Target, the sulfur carrier protein ThiS from Psychromonas: MNVFVNEQTLEIAPDCNIEELLEALDKPLQGTAVAVNQNILSRSLWSDYSLQEGDHISLFQAIAGG

Starting binder, a 92-residue minibinder: SIEKLFEEILEKILEIRGNLDSPKFKKYMKIFEKLAKKHPEILIKVLEKYLKKVKKSGDDEKMDKFYIVMAMVKKSISPKYAKKVEKILKNQ

ThiS is a small protein that carries sulfur for thiamin synthesis. Every structure and outcome below is a computed prediction; nothing here has been measured in an assay.

The site on the target combines a greasy patch (Ala33, Ala35, Ile40, Phe60), a polar edge (Gln38, Ser42, Arg43, Ser44) and the stretch from Gln61 to Ala64. The starting binder meets it with a loop around Leu20, a helix running from about position 60 to 74, and a last helix that includes Leu89. Each variant is compared with the parent sequence, the best design so far.

## Variant 1: positions 20, 71 and 74

Problem: Could you kindly advise me whether Leu20→Val, Ala71→Met and Lys74→Glu, made together, are predicted to weaken or strengthen the grip of this binder on the target?

Solution: They weaken it, by prediction, so the parent sequence stays. In the parent, binder Leu20 covers target Ile40 and Phe60 and pairs backbone to backbone with Gln38. Ala71 rests on Phe60 and Gln61, and the Lys74 side chain hydrogen-bonds to the backbone of Gln61 and Ala62. The variant's pose is too uncertain to show new contacts. Glu74 reverses the lysine's charge, which may cost those bonds, but the three edits can't be separated.

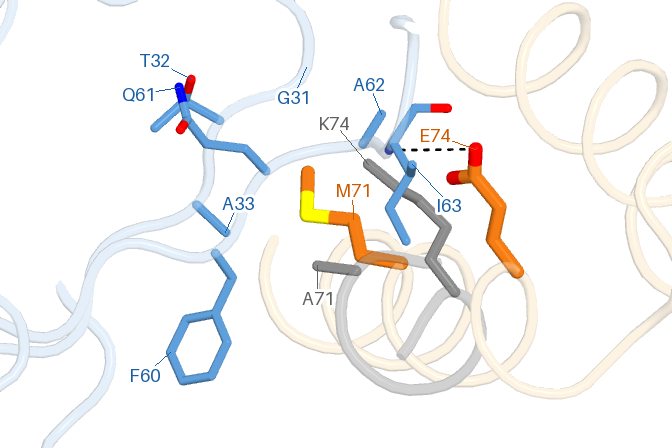
Close-up of Ala71→Met and Lys74→Glu, with the old side chains gray, the new ones orange and target residues including Phe60, Gln61 and Ala62 blue. These views use one predicted model apiece and draw its polar contacts as dashes; some don't hold up in repeat predictions, and the text doesn't count them.

## Variant 2: positions 60 and 68

Problem: Tell me what Asp60→Ser with Ile68→Glu is predicted to do to affinity for the target.

Solution: Lowers it, the model says, and neither edit is kept. Binder Ile68 sits in the helix against target Ala33, Ile40 and Phe60, while Asp60 only grazes Ser42. No reliable pose emerges for the variant. A likely reason is that Glu68 puts a charge against a greasy patch.

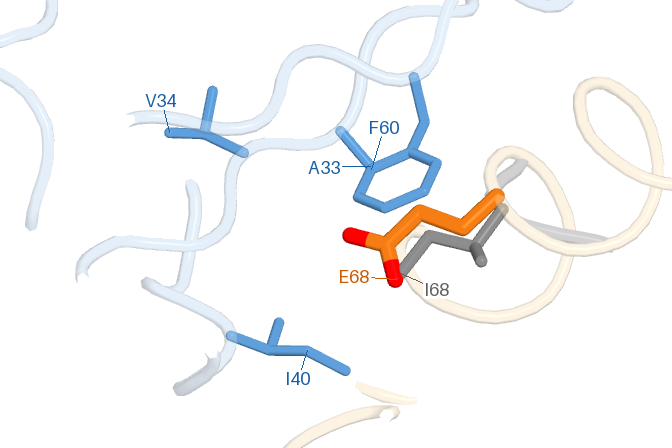
Close-up of Ile68→Glu, laid onto the earlier design's pose, near target Ala33, Ile40 and Phe60.

## Variant 3: positions 19, 60 and 68

Problem: Please excuse the basic question, but what do Asn19→Pro, Asp60→Glu and Ile68→Val together do to predicted affinity for the target?

Solution: They raise it, and all three enter the parent sequence. Pro19 still touches target Gln38 but leaves Asn39. Val68 keeps Phe60 and gives up Ala33 and Ile40. Glu60, however, now hydrogen-bonds to Ser42 and Ser44, including the Ser44 backbone, and binder Asp64 comes to rest on Ile40. Perhaps the longer acid reaches the serines where Asp60 fell short, though the gain belongs to the set.

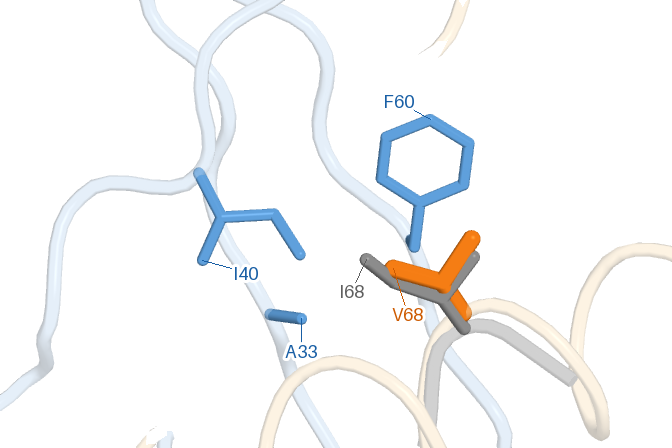
Close-up of Ile68→Val beside target Ala33, Ile40 and Phe60.

## Variant 4: positions 74 and 86

Problem: Any predicted binding penalty from Lys74→Ala plus Glu86→Ile?

Solution: Yes, a penalty, and the parent sequence is unchanged. Before the edits, the Lys74 side chain bonds to the backbone of target Gln61 and Ala62, and Glu86, in the last helix, does the same with Ala64. The variant has no pose firm enough to read. Neither new side chain can form a hydrogen bond, which probably matters here.

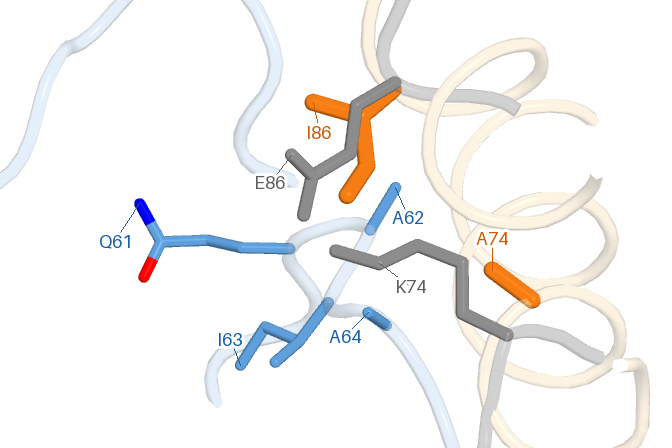
Close-up of Lys74→Ala and Glu86→Ile near target Gln61, Ala62, Ile63 and Ala64.

## Variant 5: positions 64 and 68

Problem: Could you kindly advise me whether Asp64→Ala and Val68→Ile are predicted to weaken or strengthen the grip of this binder on the target?

Solution: They strengthen it by a large predicted margin, and both are carried forward. Ile68 regains target Ala33 and Ile40 while keeping Phe60, and Ala64 still touches Ile40. Nearby, binder Glu61 reaches Ile40 and Tyr67 reaches Thr32. Two hydrogen bonds go: Glu60 to the Ser42 side chain, and Lys74 to the Gln61 backbone. Wider greasy contact plausibly outweighs them.

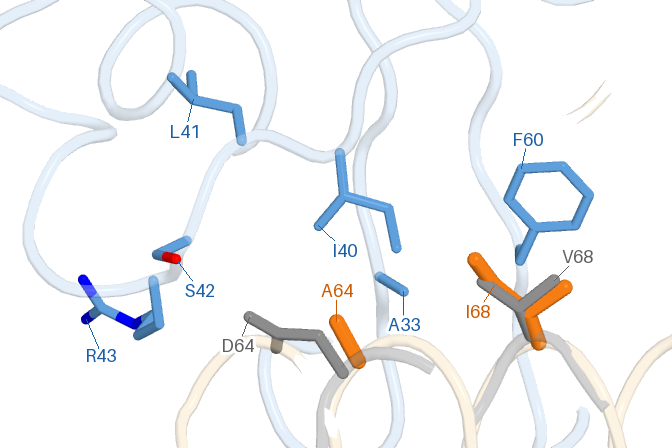
Close-up of Val68→Ile and Asp64→Ala near target Ala33, Ile40, Ser42 and Phe60.

## Variant 6: positions 89 and 90

Problem: Tell me what Leu89→Val with Lys90→Glu is expected to do to affinity for the target.

Solution: Raises it, according to the prediction, and both edits join the parent sequence. Val89 keeps its own backbone's hydrogen bond to target Gln30 and stays on Ile63, trading Ala62 for Gln30. Glu90 remains on Ile63 and adds a side-chain bond to the Ala64 backbone. Lys74 now bonds to the backbone of Gln61 and Ile63 instead of Ala62, while Tyr67 leaves Thr32 and Glu86 loses its bond to Ala64. The new polar bonds may tip the balance.

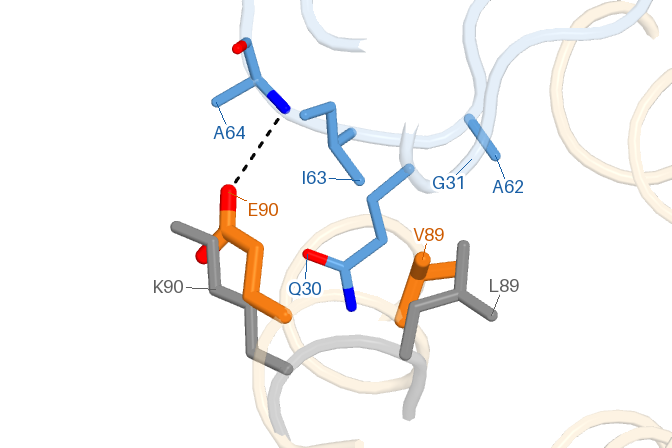
Close-up of Leu89→Val and Lys90→Glu beside target Gln30, Ala62, Ile63 and Ala64.

## Variant 7: positions 21 and 71

Problem: Please excuse the basic question, but what do Asp21→Ser and Ala71→Ser do to predicted affinity for the target?

Solution: They leave it about where it was, so the parent sequence stands. Ser21 touches target Gln38 just as Asp21 does. Ser71 keeps Phe60 and Gln61 and adds a side-chain hydrogen bond to the Gln61 backbone. Both serines are small enough to preserve the existing contacts, and the extra bond brings no visible net gain.

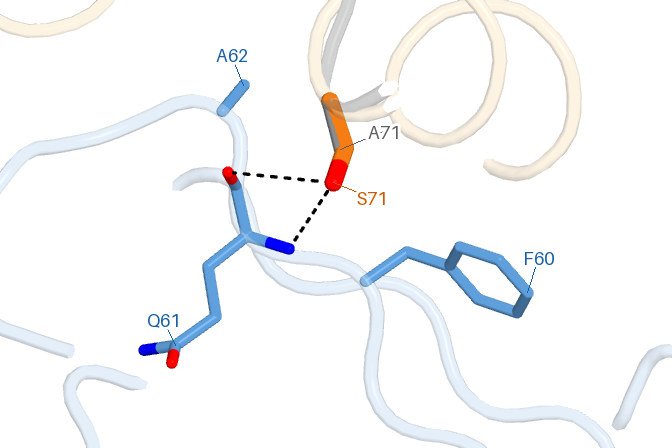
Close-up of Ala71→Ser near target Phe60, Gln61 and Ala62.

## Variant 8: positions 61 and 86

Problem: Any binding penalty expected from Glu61→Lys together with Glu86→Pro?

Solution: Yes, a large one by prediction, and both are dropped. In the parent, binder Glu61 lies on target Ile40 and Glu86 on Ile63 and Ala64. The variant yields no dependable pose. Proline fits poorly inside a helix, so Pro86 may disturb the last one, but the share due to Lys61 is unknown.

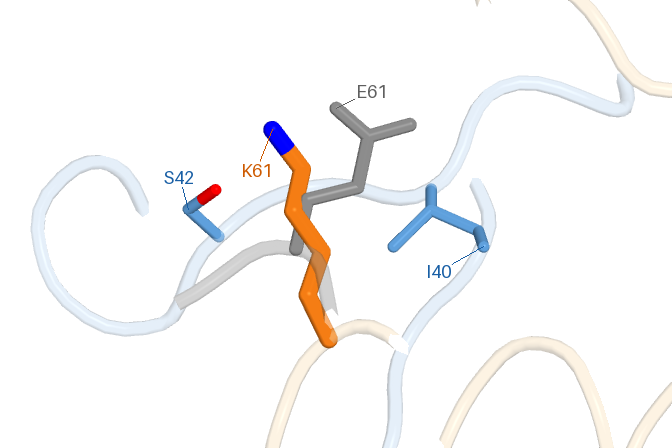
Close-up of Glu61→Lys near target Ile40 and Ser42.

## Variant 9: positions 20 and 61

Problem: Could you kindly advise me whether Leu20→Glu and Glu61→Met are predicted to weaken or strengthen the grip of this binder on the target?

Solution: They weaken it severely in the prediction, and the parent sequence remains. Leu20 covers target Ile40 and Phe60, and Glu61 also touches Ile40. With both changed, the pose can't be trusted. A charged Glu20 is a poor match for that greasy surface, which may be the main trouble.

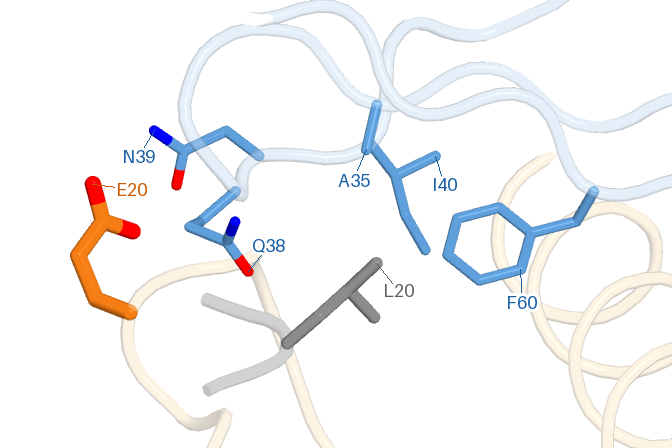
Close-up of Leu20→Glu, laid onto the earlier design's pose, near target Gln38, Ile40 and Phe60.

## Variant 10: positions 63 and 65

Problem: Tell me what Met63→Glu with Lys65→Met does to predicted affinity for the target.

Solution: Raises it, and both edits are carried forward. Position 63 has no steady target contact before or after. Met65 rests on target Ile40, as Lys65 did. The contact list therefore doesn't explain the gain; an uncharged, greasy side chain beside Ile40 is one plausible contributor.

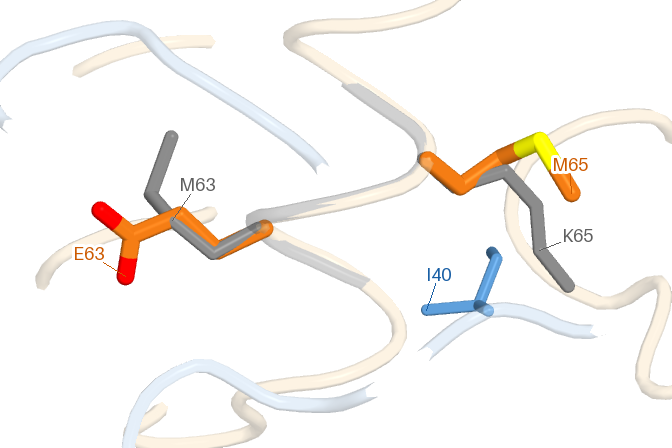
Close-up of Lys65→Met and Met63→Glu near target Ile40.

## Variant 11: positions 20 and 89

Problem: Please excuse the basic question, but what do Leu20→Tyr and Val89→Ser do to predicted affinity for the target?

Solution: They reduce it sharply, and neither is kept. Tyr20 holds all of Leu20's contacts and adds target Ala35 and the side of Gln38. Ser89 touches Ala62 and Ile63 but loses Gln30, including the backbone hydrogen bond. Glu60 gains a bond to the Arg43 backbone, while Pro19 leaves Gln38 and Met72 leaves Phe60. The losses around Gln30 may outweigh the gains, since serine is also smaller and more polar than valine.

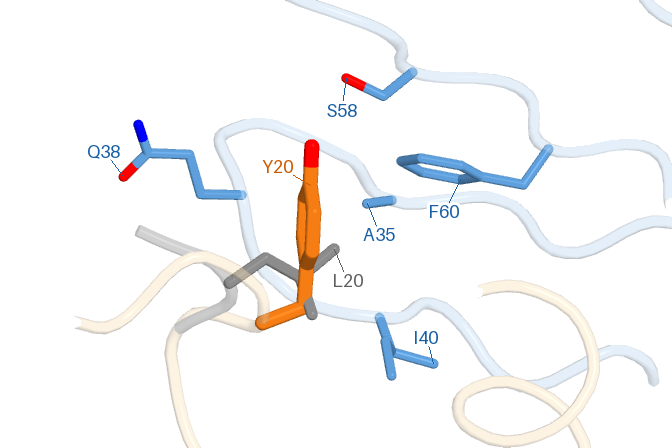
Close-up of Leu20→Tyr beside target Ala35, Gln38, Ile40 and Phe60.

## Variant 12: positions 61 and 86

Problem: Any predicted binding penalty from Glu61→Asp and Glu86→Asp?

Solution: Yes, a penalty, so the parent sequence holds. Asp61 merely grazes target Ile40 and Ser42, and neighbouring Glu60 loses its packing on Ser42. Asp86 stays on Ile63 and Ala64 and even gains a side-chain bond to the Ala64 backbone; Tyr67 adds Ala62. The shorter acid at 61 probably covers Ile40 less well.

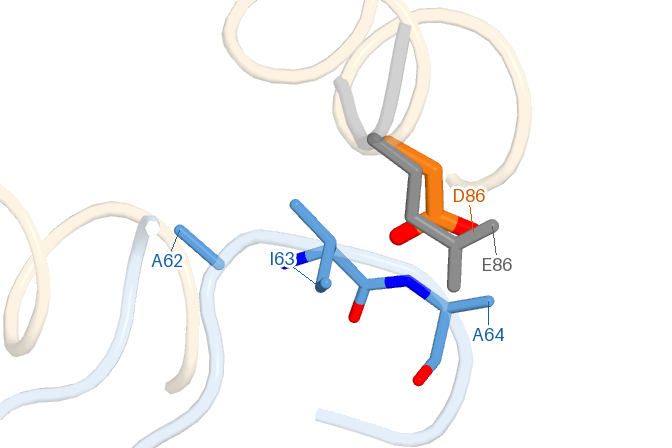
Close-up of Glu86→Asp near target Ala62, Ile63 and Ala64.

## Variant 13: positions 21, 61 and 68

Problem: Could you kindly advise me whether Asp21→Leu, Glu61→Leu and Ile68→Met are predicted to weaken or strengthen the grip of this binder on the target?

Solution: They weaken it greatly, the model predicts, and all three are set aside. Leu21 loses target Gln38, as does Pro19, though Leu20 now packs there. Leu61 keeps Ile40. Met68 holds Phe60 but gives up Ala33 and Ile40, and Glu60 leaves Ser42. Less greasy contact at 68 is a likely factor, not a proven one.

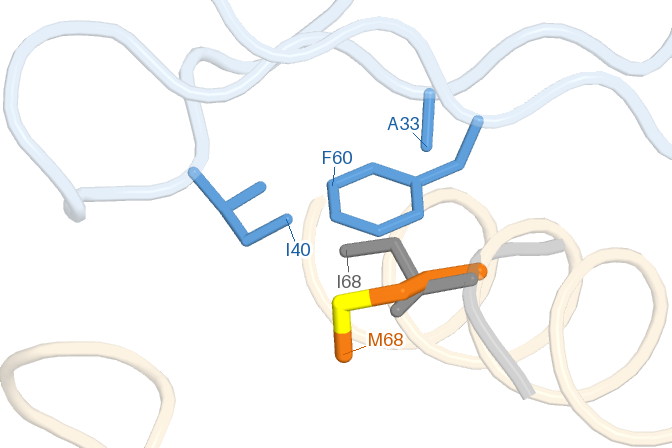
Close-up of Ile68→Met near target Ala33, Ile40 and Phe60.

## Variant 14: positions 20 and 85

Problem: Tell me what Leu20→Met with Val85→Ile is predicted to do to affinity for the target.

Solution: Lowers it, and the parent sequence is retained. Met20 keeps the backbone pairing with target Gln38 and the packing on Ile40 and Phe60. Ile85 newly grazes Ala62. Pro19 loses Gln38, and Val89 swaps Ile63 for Ala62. These shifts are small and don't clearly account for the drop.

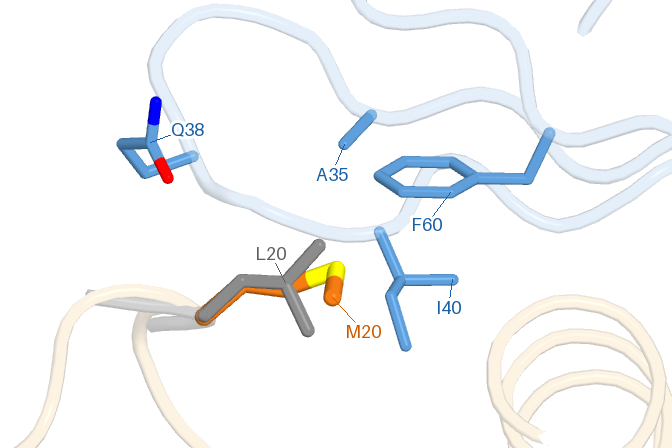
Close-up of Leu20→Met beside target Ala35, Gln38, Ile40 and Phe60.

## Variant 15: positions 20 and 60

Problem: Please excuse the basic question, but what do Leu20→Met and Glu60→Tyr do to predicted affinity for the target?

Solution: They reduce it heavily, and neither is adopted. Met20 again keeps Leu20's contacts. Tyr60 packs on target Arg43 and Ser44 but loses Glu60's hydrogen bonds to Ser44 and its contact with Ser42. Glu63 gains a salt bridge to Arg43, while Pro19 leaves Gln38 and Glu61 leaves Ile40. Losing the acid that bonds to Ser44 may explain much of the fall.

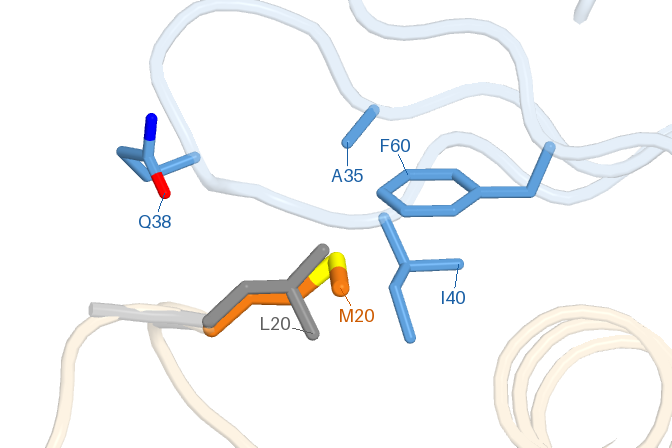
Close-up of Leu20→Met, from the variant that also carries Glu60→Tyr, near target Gln38, Ile40 and Phe60.

## Variant 16: positions 61 and 65

Problem: Any binding penalty predicted from Glu61→Phe and Met65→Val?

Solution: None to speak of, and no bonus either; the parent sequence is kept. Phe61 packs on target Ile40 as Glu61 does, Val65 only grazes it, and Glu60 loses Ser42. Perhaps the large aromatic ring makes up for the smaller valine.

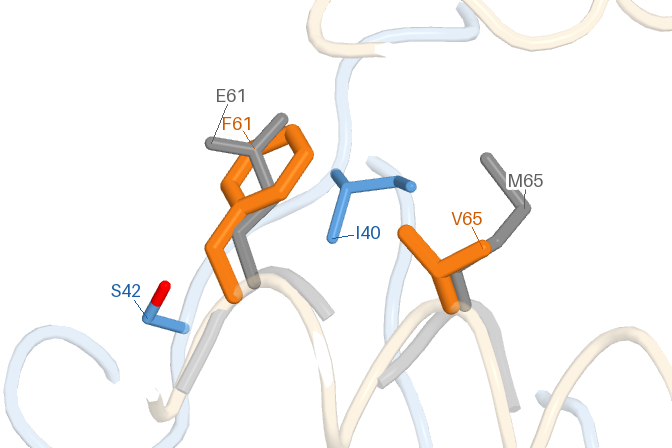
Close-up of Glu61→Phe and Met65→Val near target Ile40 and Ser42.

## The best predicted sequence

The best design is the parent sequence after variant 10, predicted to bind far better than the start. It carries Asn19→Pro, Asp60→Glu, Met63→Glu, Asp64→Ala, Lys65→Met, Leu89→Val and Lys90→Glu, with Ile68 as it was originally.

Best binder: SIEKLFEEILEKILEIRGPLDSPKFKKYMKIFEKLAKKHPEILIKVLEKYLKKVKKSGDEEKEAMFYIVMAMVKKSISPKYAKKVEKIVENQ

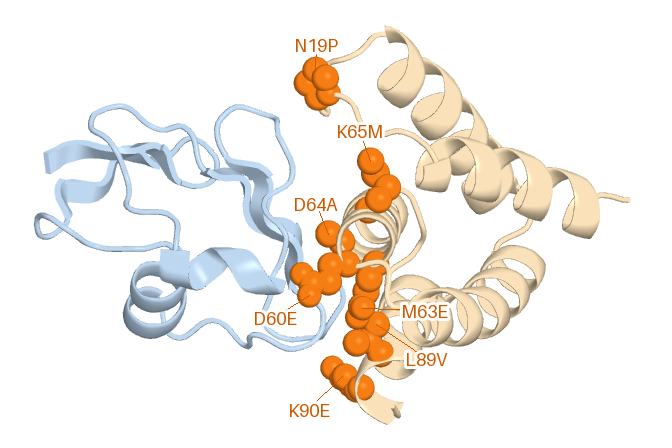
The whole complex, target pale blue and binder pale orange, with the side chains that differ from the start shown as orange spheres.

## What this target wants from a binder

The predictions favor a greasy centre. Positions 20 and 68 face target Ile40 and Phe60, and leucine and isoleucine serve best there; every set that puts glutamate at either one scores poorly. Methionine at 20 keeps the contacts yet never appears in a successful set. Small or greasy residues at 64 and 65 suit Ile40. Position 61 is less clear: phenylalanine is tolerated alongside Val65, but aspartate coincides with a loss.

Around that centre, polar reach appears to help. Glutamate at 60 suits Ser44, and lysine at 74 suits the backbone from Gln61 to Ile63. Small residues fit at 71. On the last helix, valine at 89 is favored beside Gln30 and Ile63, and glutamate at 86 beside Ile63 and Ala64, where proline is best avoided. Most edits came in groups, so these remain leanings rather than rules for single positions.